# A nanobody at the surface of a bacterial glutaredoxin domain

We start with a nanobody that lays its CDR3 loop against a bacterial glutaredoxin domain-containing protein, with CDR2 and the framework lending support. Every structure and outcome we discuss comes from computation, not measurement.

Here is the target: MPRVTVYTSQSCPHCTTAKNYLLKEGIPFTEKDVTADPSAQRELASLGARGVPTFAIDDEVIVGFDRPRIEALLGARVIECPSCRKRLKVPANKGILKVTCPGCSHVFKVRT

And here is the starting nanobody: AVQLQASGGGFVQPGGSLRLSCAASGFSGPIVTMGWFRQAPGKEREFVSYIDLRTGSTYYEDSVKGRFTISRDNSKNTVYLQMNSLRAEDTATYYCAAITDNEEAGMYLFYWGQGTQVTVSS

Here is the predicted structure of the unmutated complex.
């Protein structure tokens, strides 16, 4: 699971929309409310962001609720082929997928 | 250009009062929140107070409740911070901040201005 932090503020409808999206998709996240938390606001500034919602998804930062970019980042996970240990990207949150390893052609199922 | 002009800082003895003001200009979108942060030497910047300009609701950091009052001028984009019963621990640079709603970008944008110094000393 990618590590997701969402920076938000009080009474922000865009932040509510973002949190509701993550809850619907079953994606765990840490919320940092910058309204009353100066350390959260400093963290936000260090990411180069000047607004909320801002997503930190592993090493990637997305400013604003840019749903296509967020879905692209959350839509991929790295797994290992059980046969050859090659790292593969698979869609996330798609249930059980049948995957063919591009390195060794082993076919296996993975829970996303 | 976007400006947040903070003023009203100065020197005051413990128990005294100051009134800070912040005038906002040059904003292209609606300002939904204005407020104050402060930073003392060697300390992290901390929240002081904000006001939701749509509802009038006010919020305060615990150590200033009952001593500080944030208010607004409805005819202008100006907010005030009335600081009463000042203590040495209130010595800090006070920064005005504003939040706008950018619906096209799906976000609230934050702005802050230059600080104004408040020094509380015997």

Numbering runs sequentially along each chain and follows no antibody scheme. In CDR3, Tyr108 lies against target Cys12, Pro13 and His14, while Met107, Phe110 and Tyr111 gather around target Arg50 to Val52. Binder Asp101 hydrogen-bonds to target His14. Outside this loop, binder Tyr50 rests on target Thr35, and binder Glu44 forms a salt bridge with target Arg42. This design is our first running best, and all substitutions are in the nanobody.

## 1. F110D

Phe110 sits against target Val34, Arg50, Gly51 and Val52, and its backbone hydrogen-bonds to that of Arg50. With aspartate here, the mutant ranks far lower. No reliable pose emerges, but a short, charged side chain is probably a poor replacement for a ring on this largely nonpolar patch.

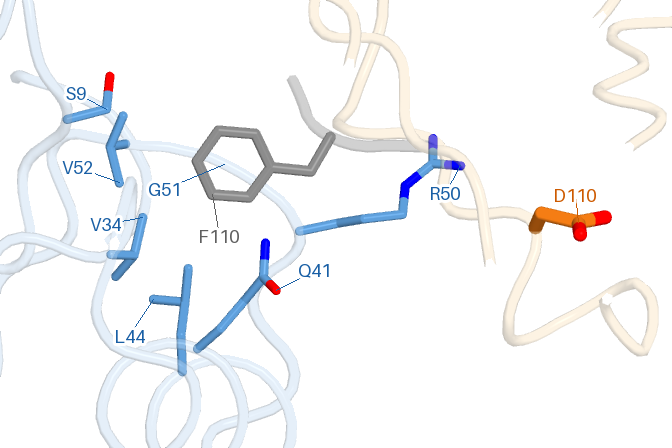
F110D is laid onto the earlier pose near target Val34, Arg50 and Val52, with the old side chain gray, the new one orange and target residues blue. The close-ups each come from a single predicted structure, whose polar contacts are dashed; a bond that most other predictions lack is treated as absent in the text.

## 2. M107G

Met107 covers target Gly51, Val63 and Gly64, and glycine removes its side chain. This is expected to reduce affinity. The complex can no longer be placed with confidence, plausibly because hydrophobic contact is lost and the loop loosens.

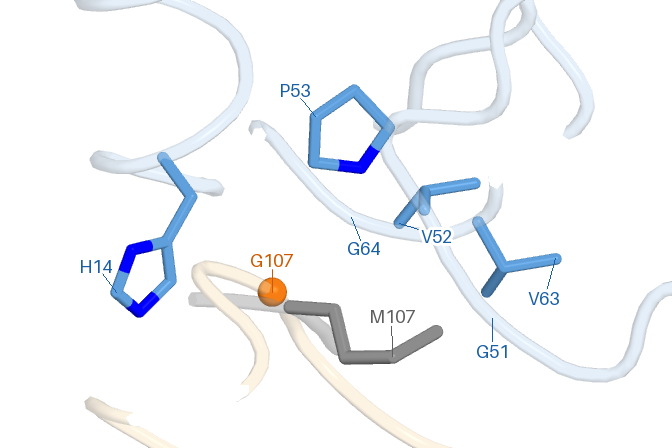
M107G is shown with target Gly51, Val63 and Gly64.

## 3. G106I

Gly106 only grazes target His14, Val52, Pro53, Gly64 and Phe65. The isoleucine mutant ranks higher and becomes the running best. Ile106 packs against His14 and Phe65 and makes a backbone hydrogen bond with Phe65, while binder Phe110 gains another hydrogen bond to target Arg50. The side chain seems to fill unused space and may steady the loop.

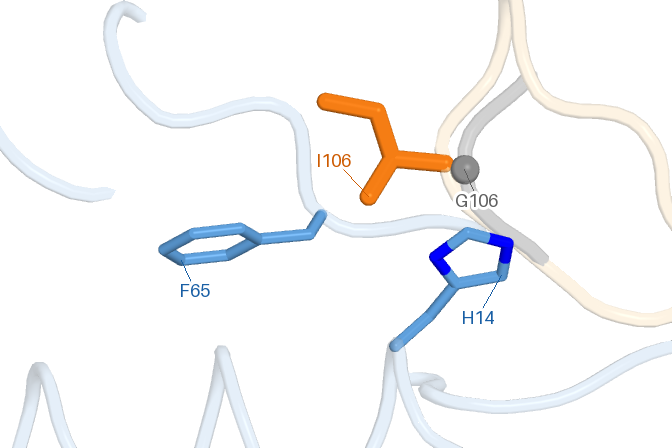
G106I is shown beside target His14 and Phe65.

## 4. L109V

Leu109, which brushes target Arg50 and Gly51, becomes valine. The substitution is expected to enhance affinity, and we carry it forward. Val109 touches those residues just as lightly, although binder Glu44 now meets target Pro38. The local contacts do not explain the gain; perhaps a beta-branched residue suits the loop's shape.

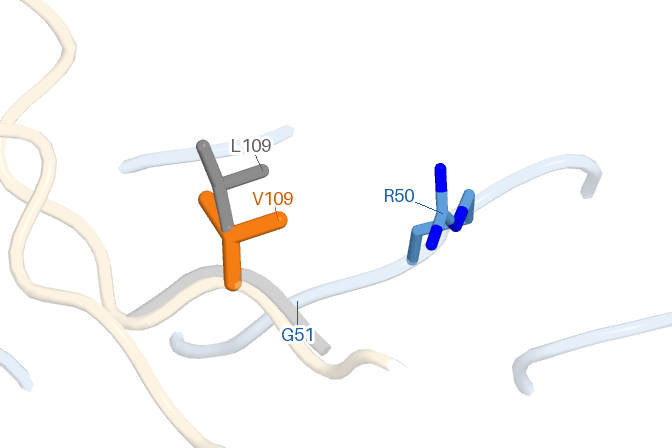
L109V is shown near target Arg50 and Gly51.

## 5. Y59F/Y108R

In the running best, Tyr59 of CDR2 hydrogen-bonds to target Ser11. Tyr108 covers target Cys12, Pro13 and His14 and pairs its backbone with target Val52. The double mutant ranks far lower, with no dependable pose. Losing the hydroxyl at 59 or trading the ring at 108 for a charge could be responsible, and we cannot separate the two.

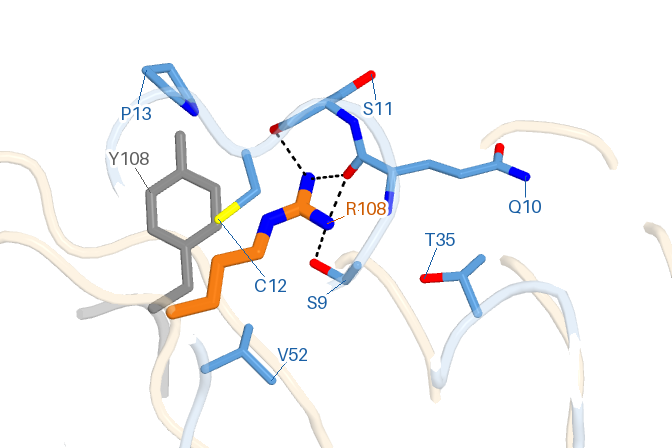
Y108R is shown with target Ser11, Cys12, Pro13 and Val52.

## 6. D52E/M107L

Binder Asp52, in CDR2, has no stable target contact, while Met107 lies on target Gly51, Val63 and Gly64. This mutant ranks higher, and both substitutions join the running best. Glu52 hydrogen-bonds to target Ser11, and Leu107 keeps methionine's contacts while adding target Val52. Longer reach and snugger packing may both help, but neither is tested alone.

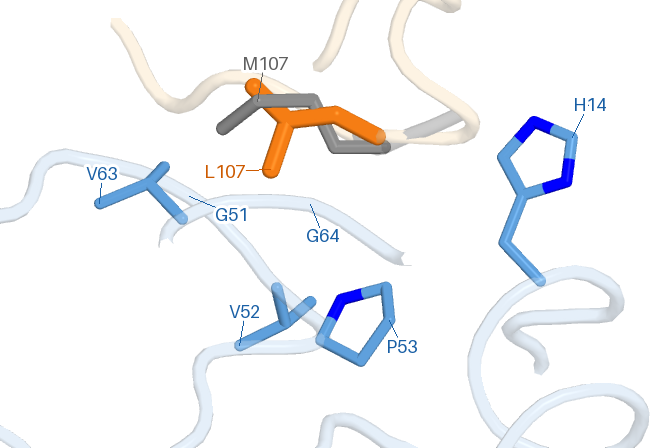
M107L is shown among target Gly51, Val52, Val63 and Gly64.

## 7. Y108T/V109E

Threonine replaces the ring lying over target Cys12 to His14, and glutamate replaces the valine skimming target Arg50 and Gly51. Together they are expected to reduce affinity sharply. The pose is uncertain, so we can only suspect the missing ring, the added charge or both.

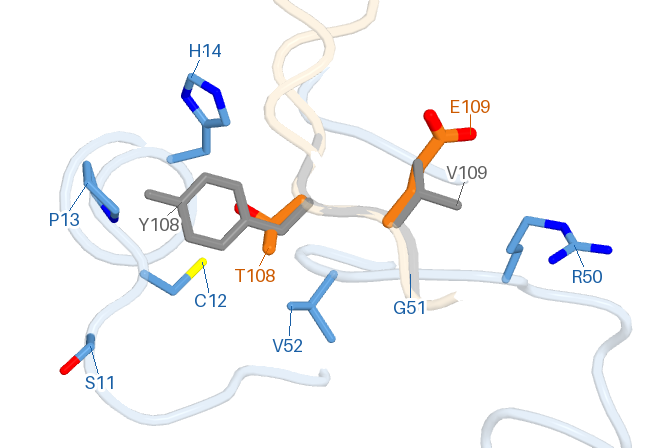
Y108T/V109E is shown with target Cys12 to His14 and Arg50 to Val52.

## 8. Y108T

Now Tyr108 alone changes, at its seat on target Cys12, Pro13 and His14. This mutant also ranks far lower and has no convincing pose. Threonine is therefore enough to cause a large drop, probably because it is too small to cover that surface.

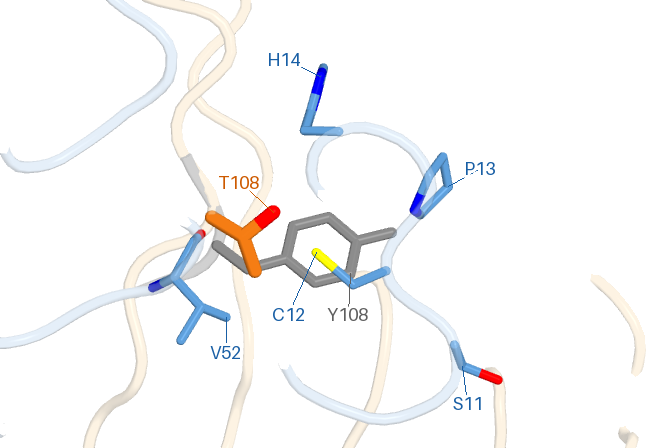
Y108T is shown against target Cys12, Pro13, His14 and Val52.

## 9. N102D

Asn102, in CDR3, makes only glancing contact with target His14. Aspartate leaves the ranking about where it was, and we keep asparagine. The new residue finds no steady partner, which suggests that this position contributes little.

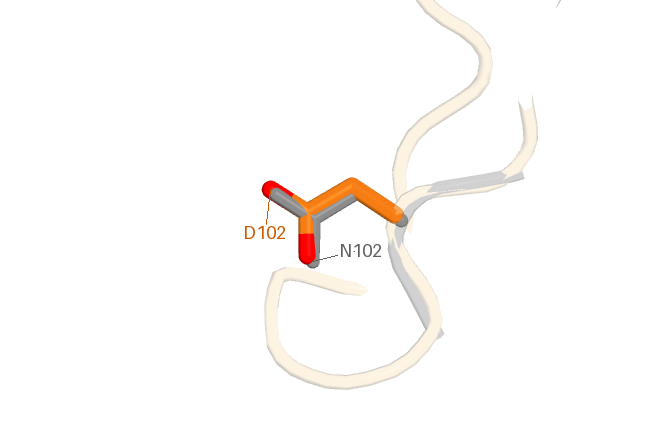
N102D is shown with no target residue close enough to draw.

## 10. N102D/V109E

Both positions are peripheral, with Asn102 near target His14 and Val109 near target Arg50 and Gly51. Predicted affinity is essentially unchanged, so the running best stands. Both new carboxylates form salt bridges with Arg50, and binder Glu109 and Leu107 pack against it. However, binder Phe110 loses a hydrogen bond to that arginine and Tyr111 loses its packing there, so gains and losses may cancel.

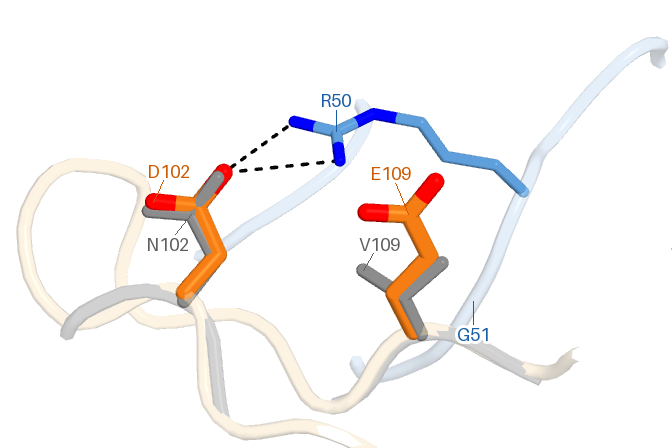
N102D/V109E is shown with target Arg50 and Gly51.

## 11. L53W/Y108T

Leu53, in CDR2, has no lasting target contact, whereas Tyr108 covers target Cys12 to His14. The pair ranks far below the running best. No trustworthy pose results, and the threonine is a likely cause, given what it does alone.

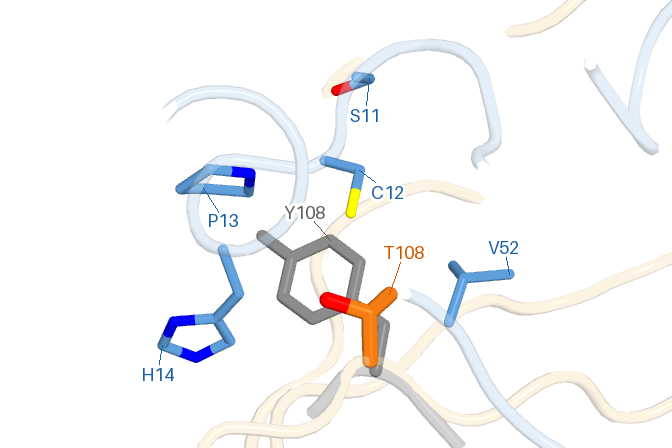
Y108T, one of the pair, is shown by target Cys12, Pro13 and His14.

## 12. L53W

Here tryptophan alone replaces Leu53, which has no regular partner on the target. The mutant ranks lower. Trp53 finds no partner either, and two hydrogen bonds disappear, from binder Tyr59 to target Ser11 and from binder Phe110 to target Arg50. The bulky ring may disturb the neighboring loops.

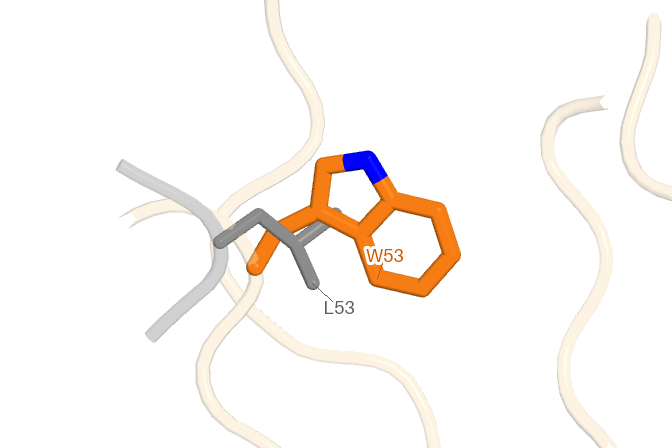
L53W is shown with no target residue within drawing distance.

## 13. I106F

Ile106 rests on target His14 and Phe65, with a backbone hydrogen bond to the latter. Phenylalanine ranks about level, so isoleucine stays. The same contacts persist, suggesting that either sizeable hydrophobic side chain can serve.

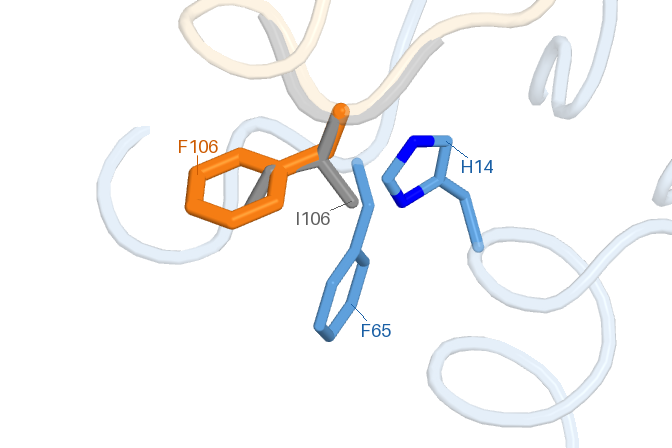
I106F is shown next to target His14 and Phe65.

## 14. A105G

Ala105, in CDR3, pairs its backbone with target Phe65. Removing its methyl group is expected to reduce affinity greatly. Gly105 loses the hydrogen bond and merely brushes target Gly64 and Phe65, and binder Phe110 loses contact with target Leu44. Glycine's flexibility probably lets the loop slip.

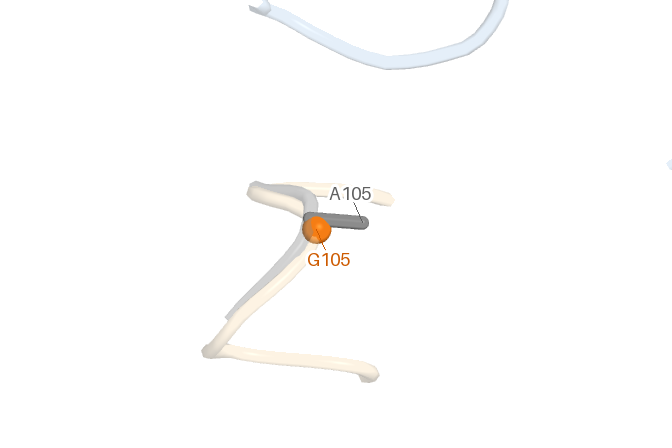
A105G is shown with no target residue near enough to include.

## 15. L107Y

Leu107 fits against target Gly51, Val52, Val63 and Gly64. With tyrosine, the design ranks far lower and cannot be positioned reliably. A site that accepts methionine and leucine may lack room for a rigid ring with a polar tip.

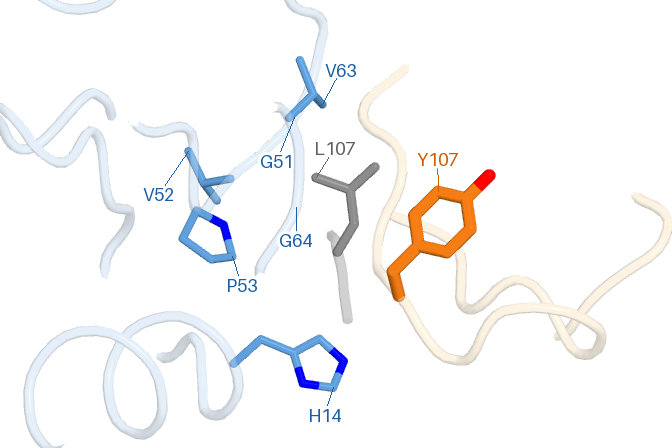
L107Y is laid onto the earlier pose among target Gly51, Val52, Val63 and Gly64.

## 16. A105R

Arginine replaces Ala105, whose backbone bonds to target Phe65. Expected affinity hardly moves, and alanine is retained. Arg105 preserves the hydrogen bond, so this position appears to depend more on backbone shape than on side-chain size.

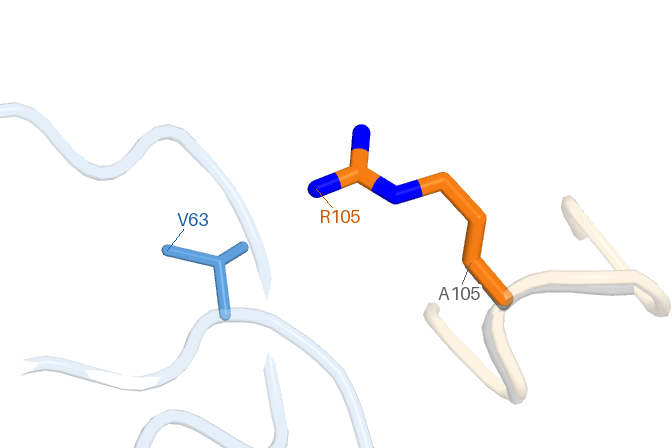
A105R is shown near target Val63.

## What this target wants from a binder

The overall best is mutant 6, which carries D52E/G106I/M107L/L109V, ranks far higher than the start and has a confidently predicted interface.

Its sequence is: AVQLQASGGGFVQPGGSLRLSCAASGFSGPIVTMGWFRQAPGKEREFVSYIELRTGSTYYEDSVKGRFTISRDNSKNTVYLQMNSLRAEDTATYYCAAITDNEEAILYVFYWGQGTQVTVSS

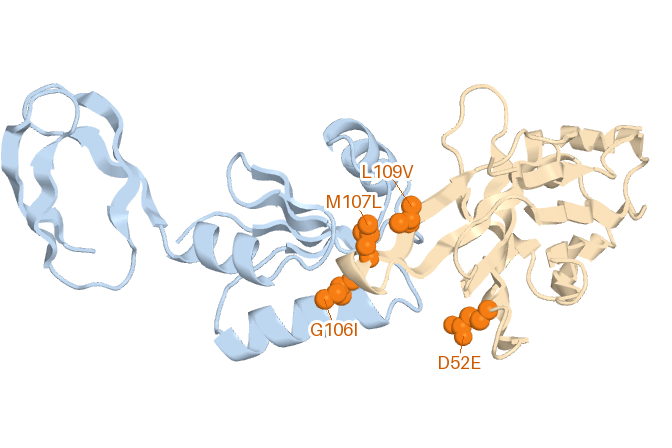
The whole final complex is shown with the target pale blue, the binder pale orange and side chains that differ from the start as orange spheres.

The predictions favor a CDR3 that combines hydrophobic packing with backbone hydrogen bonds to target Arg50, Val52 and Phe65. On the binder, that means tyrosine at 108 over target Cys12 to His14, phenylalanine at 110, an aliphatic residue such as leucine at 107, and isoleucine or phenylalanine at 106. Position 105 accepts alanine or arginine, and valine is preferred to leucine at 109. In CDR2, Glu52 and Tyr59 offer hydrogen bonds to target Ser11, though their separate contributions remain untested.

The predictions argue against glycine at binder positions 105 to 107, tyrosine at 107, threonine at 108, aspartate at 110 and tryptophan at 53. Added salt bridges to target Arg50 bring no expected gain here, possibly because they displace contacts already in place.